User: The target is a BolA-family transcriptional regulator from Cohaesibacter gelatinilyticus.

Target sequence: MTVKHTIEKKLNHQLQPDFLEVIDESEKHHGHGGWREGGQTHFAVKIQAKAFTDLSRVQAHRLVHEIIAEELAGPVHALRLEIIKP

Starting nanobody, numbered sequentially along the chain: QVQLQESGGGLVQTGGSLRLSCKASGRTSNIFMMAWSRQAPGKQREFVASIDSDGGRTYYSGSVKGRFTVSRDNAKETVYLQMNDLKPEDSAVYYCAALVITYYGTSSELIPYWGRGTQVTVSS

Modelled complex:
Amino acid sequence: MTVKHTIEKKLNHQLQPDFLEVIDESEKHHGHGGWREGGQTHFAVKIQAKAFTDLSRVQAHRLVHEIIAEELAGPVHALRLEIIKP
Amino acid sequence: QVQLQESGGGLVQTGGSLRLSCKASGRTSNIFMMAWSRQAPGKQREFVASIDSDGGRTYYSGSVKGRFTVSRDNAKETVYLQMNDLKPEDSAVYYCAALVITYYGTSSELIPYWGRGTQVTVSS
């Protein structure tokens, strides 16, 4: 199971978002002089979920990061995260 | 940048204990989470444990749950990994990570910074 797919599965399961986009941005950098080692190291996540409604910015980001902590402390080299409240 | 210094690795018998330390220095104010991962020869690096900088919540991989305890000392900016009931399969280089966050309006960027690692070898 890919890192991208794992992130998607965890976020869908835990937050049941109204919108979820997970992009492996490692591929977007191929034109800058080469192939990235292993791929699947740079991700952009955009997520809208009712769970964020009463959370502060920090609380909402923490909730997402906690769900995917294993990936963030493993293969991921960078995560861009955008939280959208309903 | 944040800088990480691990210590406490070594050789220990099966069933034994070790305590690893990781001191964070430099630009530590934006550390969101501290983590331990490990890598055995020929294997991919795997998550071991993490602790939030804000609320002290801890997370463990299934392979170490009940045997390992992560903790931190905020005054010393140091994270510990207490490893009990060690098994040969726990032998690995253990890496400390600081997950640093930057906020931009409704967005953020989280980047892990890794230490150089400390060897743990568990003899049978």

Reply: Every effect on binding described here, like every structure, comes from computation rather than experiment.

User: Is the T106S, S107T, L110S variant a stronger binder than the starting nanobody?

Reply: Yes, it is predicted to be stronger, and it becomes the template. In CDR3, Ser110 trades leucine's packing on target His65 and Leu72 for a hydrogen bond to His65, keeping its backbone pairing with Leu79. Ser106 adds a backbone hydrogen bond to target His61, and position 107 shifts its packing from target Glu82 to Arg80. The new polar contacts may explain the gain, but no single substitution can be credited.

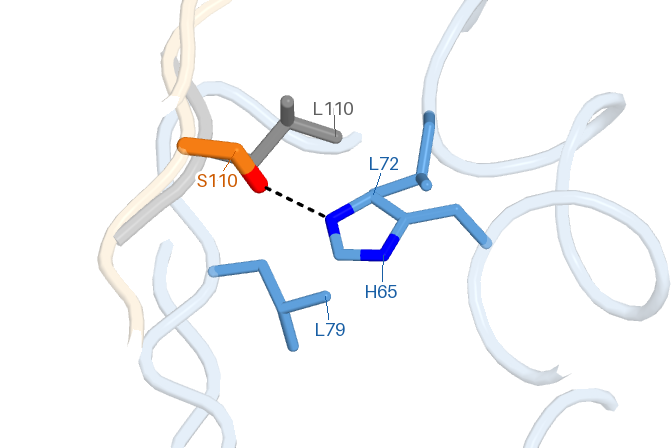
L110S beside target His65, Leu72 and Leu79, with the old side chain gray, the new one orange and target residues blue. In every panel, a dashed line is a polar contact in that particular model; the description keeps to bonds found in a majority of the models.

User: How does P112V affect the thermodynamic favourability of binding?

Reply: It is essentially unaffected in the predictions, so the template stays. Like proline, Val112 in CDR3 rests on target His77, and it adds backbone hydrogen bonds to that residue. Binder Phe32 loses contact with target His61, which may offset them.

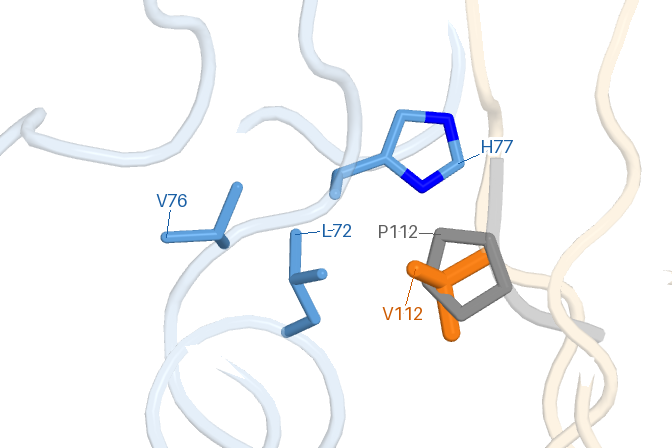
P112V beside target Leu72, Val76 and His77.

User: Is the interaction likely to be reinforced by P112T?

Reply: Yes, it is predicted to be reinforced, and this becomes the template. Thr112 replaces proline's packing with the same backbone bonds to target His77 that valine makes, and also hydrogen-bonds to the backbone of target Leu72. Since threonine and valine are similar in shape, the hydroxyl probably makes the difference.

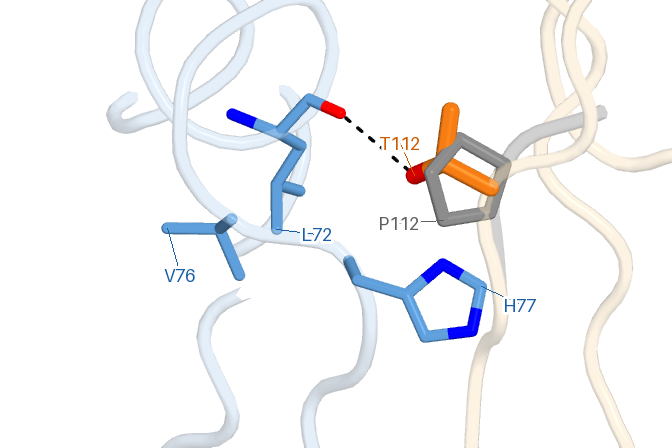
P112T beside target Leu72, Val76 and His77.

User: How does the R57L, I101R, Y103A variant fare against the template?

Reply: It fares far worse in the predictions. In CDR2, Leu57 merely packs on target Glu66, where arginine forms a salt bridge. In CDR3, Ala103 gives up tyrosine's packing on target Arg57, Val58 and His61, and Arg101 loses isoleucine's faint contact with target His65. Any of these losses could contribute.

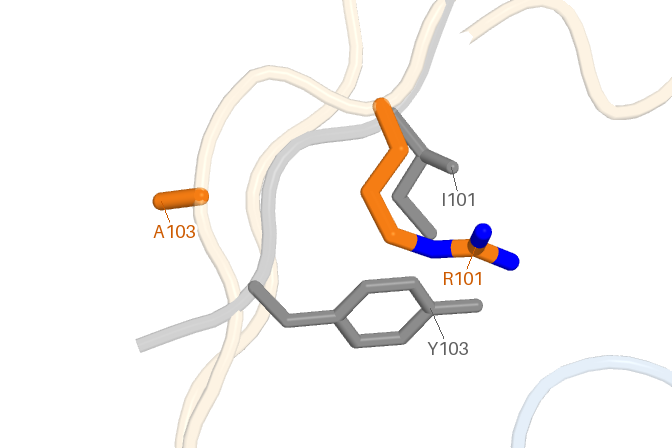
Y103A and I101R, with the old binder laid onto the new pose and no target residues drawn.

User: Rate Y103S: helps, hurts, or neutral?

Reply: It hurts predicted binding badly. Tyr103 lies against the target helix at Arg57, Val58 and His61, whereas serine makes no lasting contact. This substitution stands alone, so it suggests that the broad ring is a major anchor, which a small side chain cannot replace.

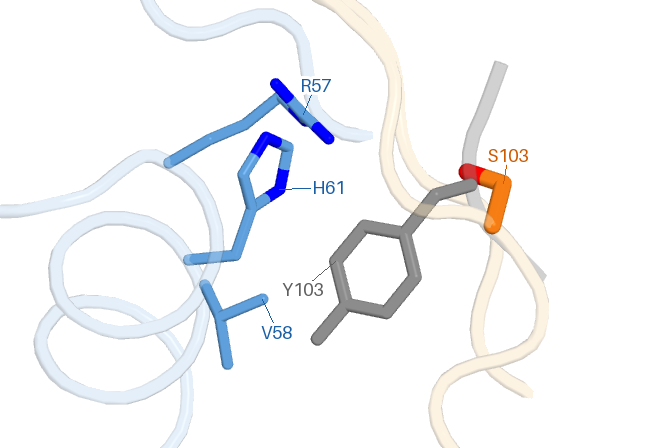
Y103S beside target Arg57, Val58 and His61.

User: Does F32Y, R57A, T107N give the target a stronger partner than the template?

Reply: No, a much weaker one is predicted. In CDR1, Tyr32 hydrogen-bonds to target His65 but loses phenylalanine's packing on Arg62 and His65. Ala57 abandons the salt bridge to target Glu66, and position 107 moves from target Arg80 to Glu82. One new hydrogen bond apparently cannot make up for the combined losses.

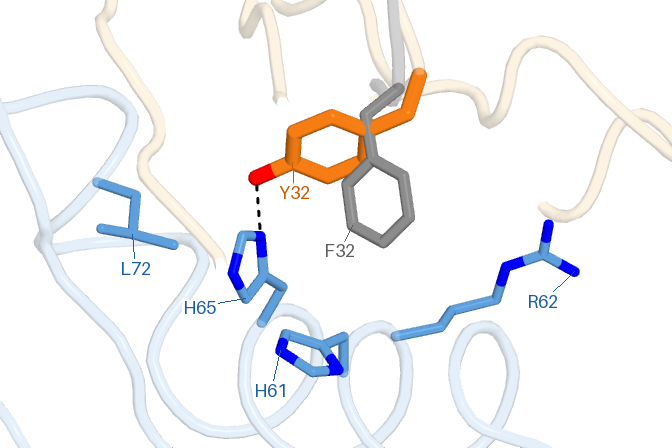
F32Y beside target His61, Arg62, His65 and Leu72.

User: Is the E109L variant a stronger binder than the template?

Reply: No, it is predicted to be equivalent, and the template is unchanged. Glutamate and leucine at this CDR3 position both lean on target Arg80. The glutamate forms no salt bridge there, which may be why its charge is dispensable.

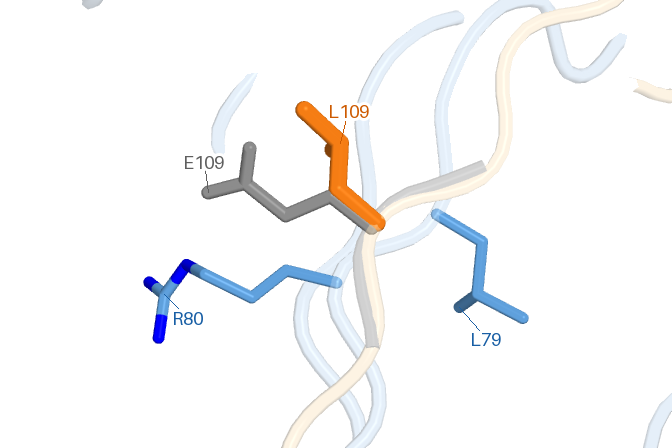
E109L beside target Leu79 and Arg80.

User: How do L99K and E109T together affect the favourability of binding?

Reply: It goes down in the predictions. Lys99 in CDR3 keeps leucine's packing on target Leu72 and adds a hydrogen bond to its backbone, but binder Thr112 loses its own bond to that backbone. Thr109 only grazes target Leu79 and Arg80, and binder Ser110 loses its bond to target His65. Lysine may be displacing a useful interaction, though the two substitutions are not separated.

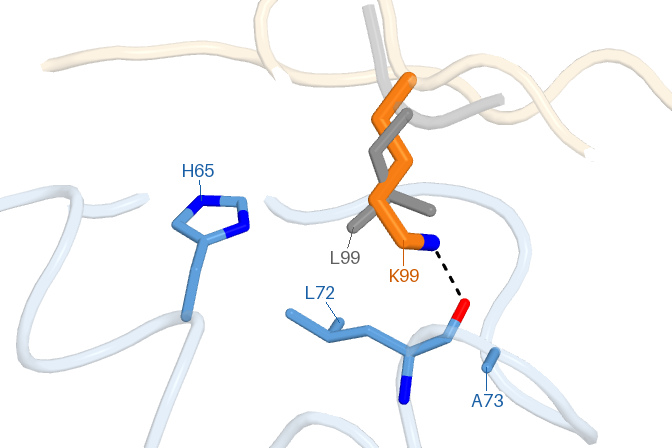
L99K beside target His65, Leu72 and Ala73.

User: Are S29D and D52R likely to reinforce the interaction?

Reply: Yes, reinforcement is predicted, and both enter the template. In CDR2, Asp52 forms a salt bridge with target Arg62 but sits near the like-charged Glu66. Arg52 reverses this, pairing with Glu66 while lying near Arg62. Binder Asp54 still pairs with Arg62, so the new arrangement may balance the charges better. Binder Tyr103 and Gly105 also gain hydrogen bonds to target Arg62 and His61, respectively. Position 29 in CDR1 has no stable contact either way, but a contribution from it cannot be excluded.

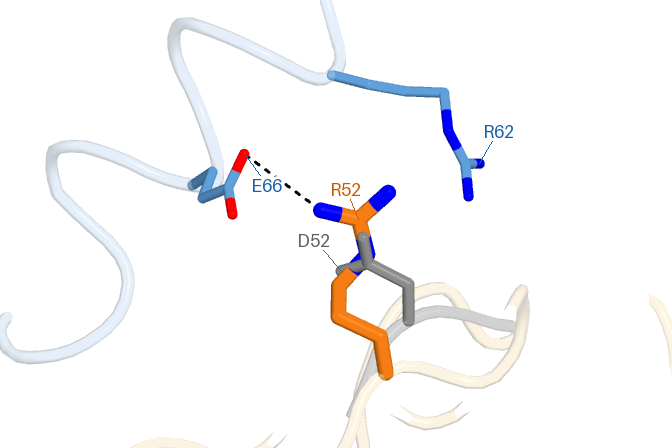
D52R beside target Arg62 and Glu66.

User: How does the F32L, G105K, T112L variant fare against the template?

Reply: It is predicted to fare much worse. Leu32 preserves the packing on target Arg62 and His65, but Lys105 loses glycine's backbone bond to His61 and only brushes target Arg57. Leu112 packs on target Ala73 and keeps one backbone bond to His77, but lacks the hydroxyl that reaches Leu72. Binder Tyr59 also lets go of target Glu66. The lost hydrogen bonds are a plausible cause.

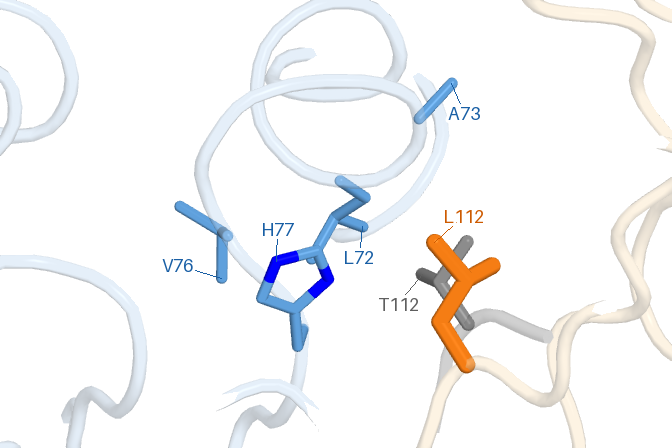
T112L beside target Leu72, Ala73, Val76 and His77.

User: Rate T107H with S108E: helps, hurts, or neutral?

Reply: The pair hurts predicted binding severely. His107 packs on target Arg80 and Glu82, which threonine hardly touches in this template. Glu108 keeps the backbone pairing with target Leu81 but loses serine's hydrogen bond to His61. Binder Tyr103 and Gly105 lose their hydrogen bonds too, suggesting that the larger side chains unsettle this stretch of CDR3.

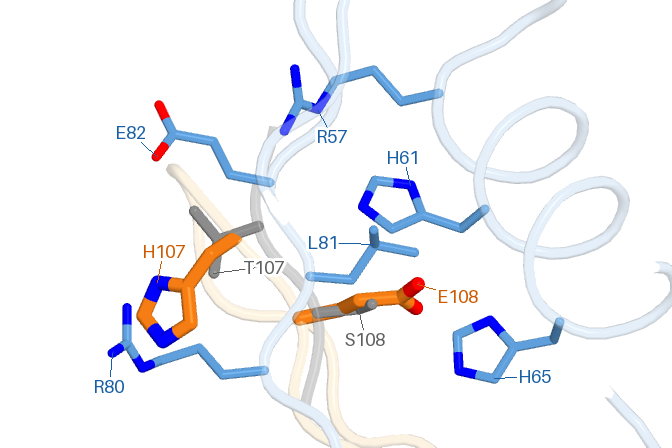
S108E and T107H beside target Arg57, His61, His65, Arg80, Leu81 and Glu82.

User: Does D54N give the target a stronger partner?

Reply: No, an equivalent one is predicted, so the template keeps Asp54. Asparagine loses the salt bridge to target Arg62, and binder Arg57 loses its bridge to target Glu66. Meanwhile, binder Arg52 packs on Glu66 and is no longer close to Arg62. These shifts may cancel, and neither lost bridge seems essential.

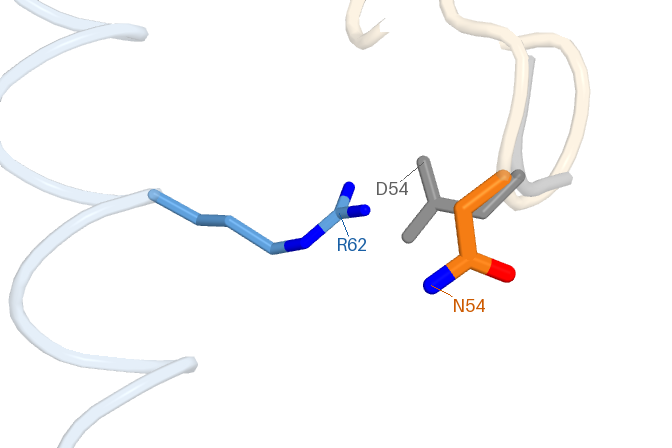
D54N beside target Arg62.

User: Is the D54N, R57K, S110R variant a stronger binder than the template?

Reply: No, it is predicted to be far weaker, and its placement on the target is too uncertain to read contacts from. In the template, these positions supply salt bridges to target Arg62 and Glu66 and a hydrogen bond to His65. D54N alone is tolerated, which points toward the other two substitutions or the combination.

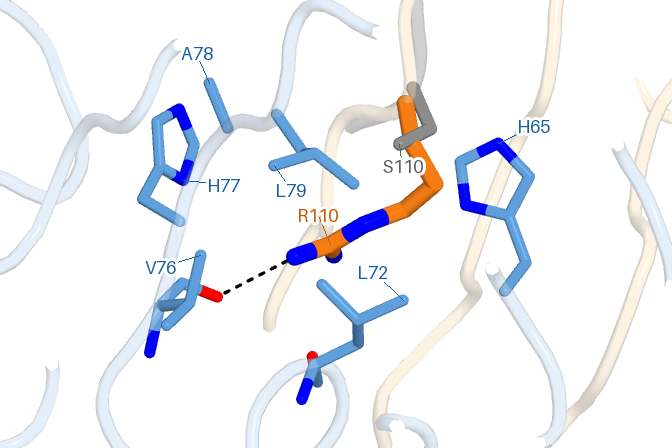
S110R with target His65, Leu72, Val76, His77, Ala78 and Leu79.

User: How do Y103W, S106L and S110D affect the favourability of binding?

Reply: The predicted favourability drops sharply. Trp103 still packs on the target helix but lacks tyrosine's hydrogen bond to Arg62. Leu106 loses serine's backbone bonds to target His61 and Ile83, while Asp110 keeps the bonds to His65 and Leu79. Loosened pairing at position 106 may matter, although it is not tested alone.

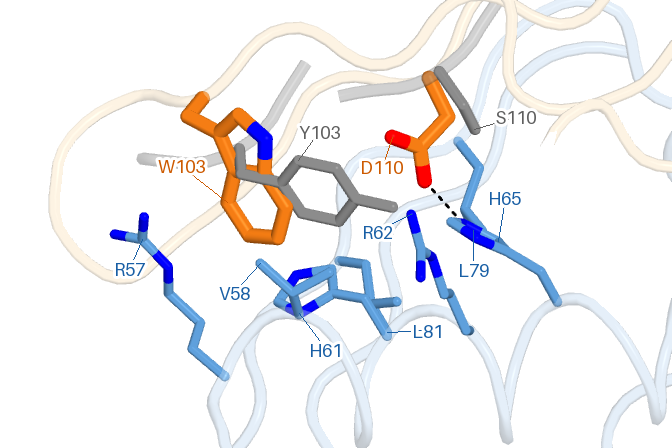
S110D and Y103W beside target Arg57, Val58, His61, Arg62, His65, Leu79 and Leu81.

User: Is S108L likely to reinforce the interaction?

Reply: No, it is predicted to undermine it greatly. Leucine keeps the packing on target His61 and the backbone pairing with Leu81, but cannot make serine's side-chain hydrogen bond to His61. As with glutamate here, binder Tyr103 and Gly105 lose their hydrogen bonds. The site appears to need a small polar residue that lets the loop sit close.

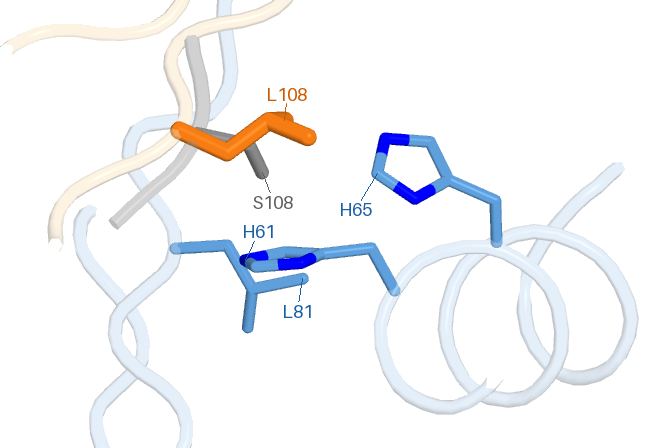
S108L beside target His61, His65 and Leu81.

User: How does the S106T, T107S variant fare against the template?

Reply: It fares worse in the predictions. Restoring these two starting residues preserves position 106's backbone bonds to target His61 and Ile83, and position 107 still makes only glancing contacts. Binder Gly105 loses its bond to His61, but otherwise the contacts do little to explain the decline.

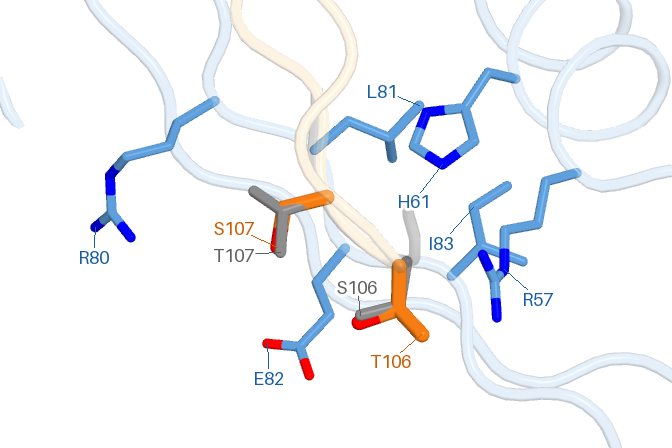
S106T and T107S beside target Arg57, His61, Arg80, Leu81, Glu82 and Ile83.

User: Rate Y59R, S108R and S110V together: helps, hurts, or neutral?

Reply: They hurt predicted binding heavily. In CDR2, Arg59 loses tyrosine's hydrogen bond and packing with target Glu66. Arg108 gives up the bond to target His61 and brings a positive charge near target Arg57, while binder Tyr103 slips off target Val58 and His61. Val110 packs on target His65 instead of hydrogen-bonding to it. The result fits poor tolerance of bulk at position 108, though all three may contribute.

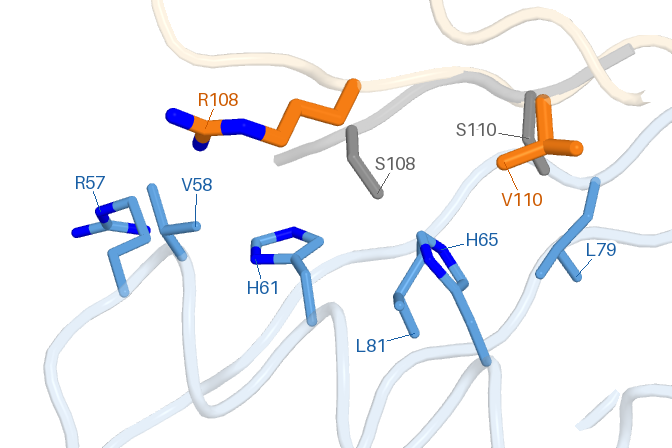
S108R and S110V beside target Arg57, Val58, His61, His65, Leu79 and Leu81.

User: Which design is best overall?

Reply: The template carrying S29D, D52R, T106S, S107T, L110S and P112T. It is predicted to bind far better than the starting nanobody, with a confidently modelled interface.

Final sequence: QVQLQESGGGLVQTGGSLRLSCKASGRTDNIFMMAWSRQAPGKQREFVASIRSDGGRTYYSGSVKGRFTVSRDNAKETVYLQMNDLKPEDSAVYYCAALVITYYGSTSESITYWGRGTQVTVSS

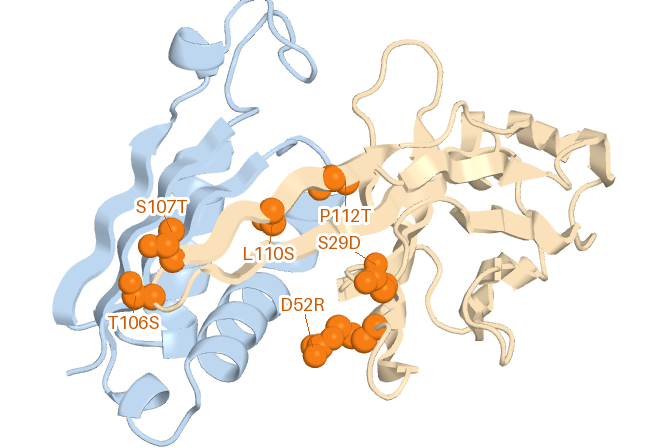
The final complex, with the target pale blue, the binder pale orange and side chains that differ from the start as orange spheres.

User: What does this target want from a binder?

Reply: The predictions favor a CDR3 that pairs its backbone with target Ile83, Leu81, Leu79 and His77 through binder positions 106, 108, 110 and 112. Small hydroxyl-bearing side chains suit this stretch, with Ser108 reaching target His61, Ser110 reaching His65 and Thr112 reaching the Leu72 backbone. Binder Tyr103 provides a large ring against target Val58, His61 and Arg62. Single substitutions give the clearest support for Tyr103, Ser108 and Thr112.

Around that core, the best design packs binder Phe32 on target Arg62 and His65, and Leu99 on target Leu72. It meets target Glu66 with binder Arg52, Arg57 and Tyr59. The negative charges at binder positions 54 and 109 each appear dispensable.

The predictions argue against shrinking binder Tyr103 or enlarging Ser108. Less certainly, because the evidence comes from combined substitutions, they also disfavor bulky residues at binder positions 105, 106 and 110, and lysine at 99.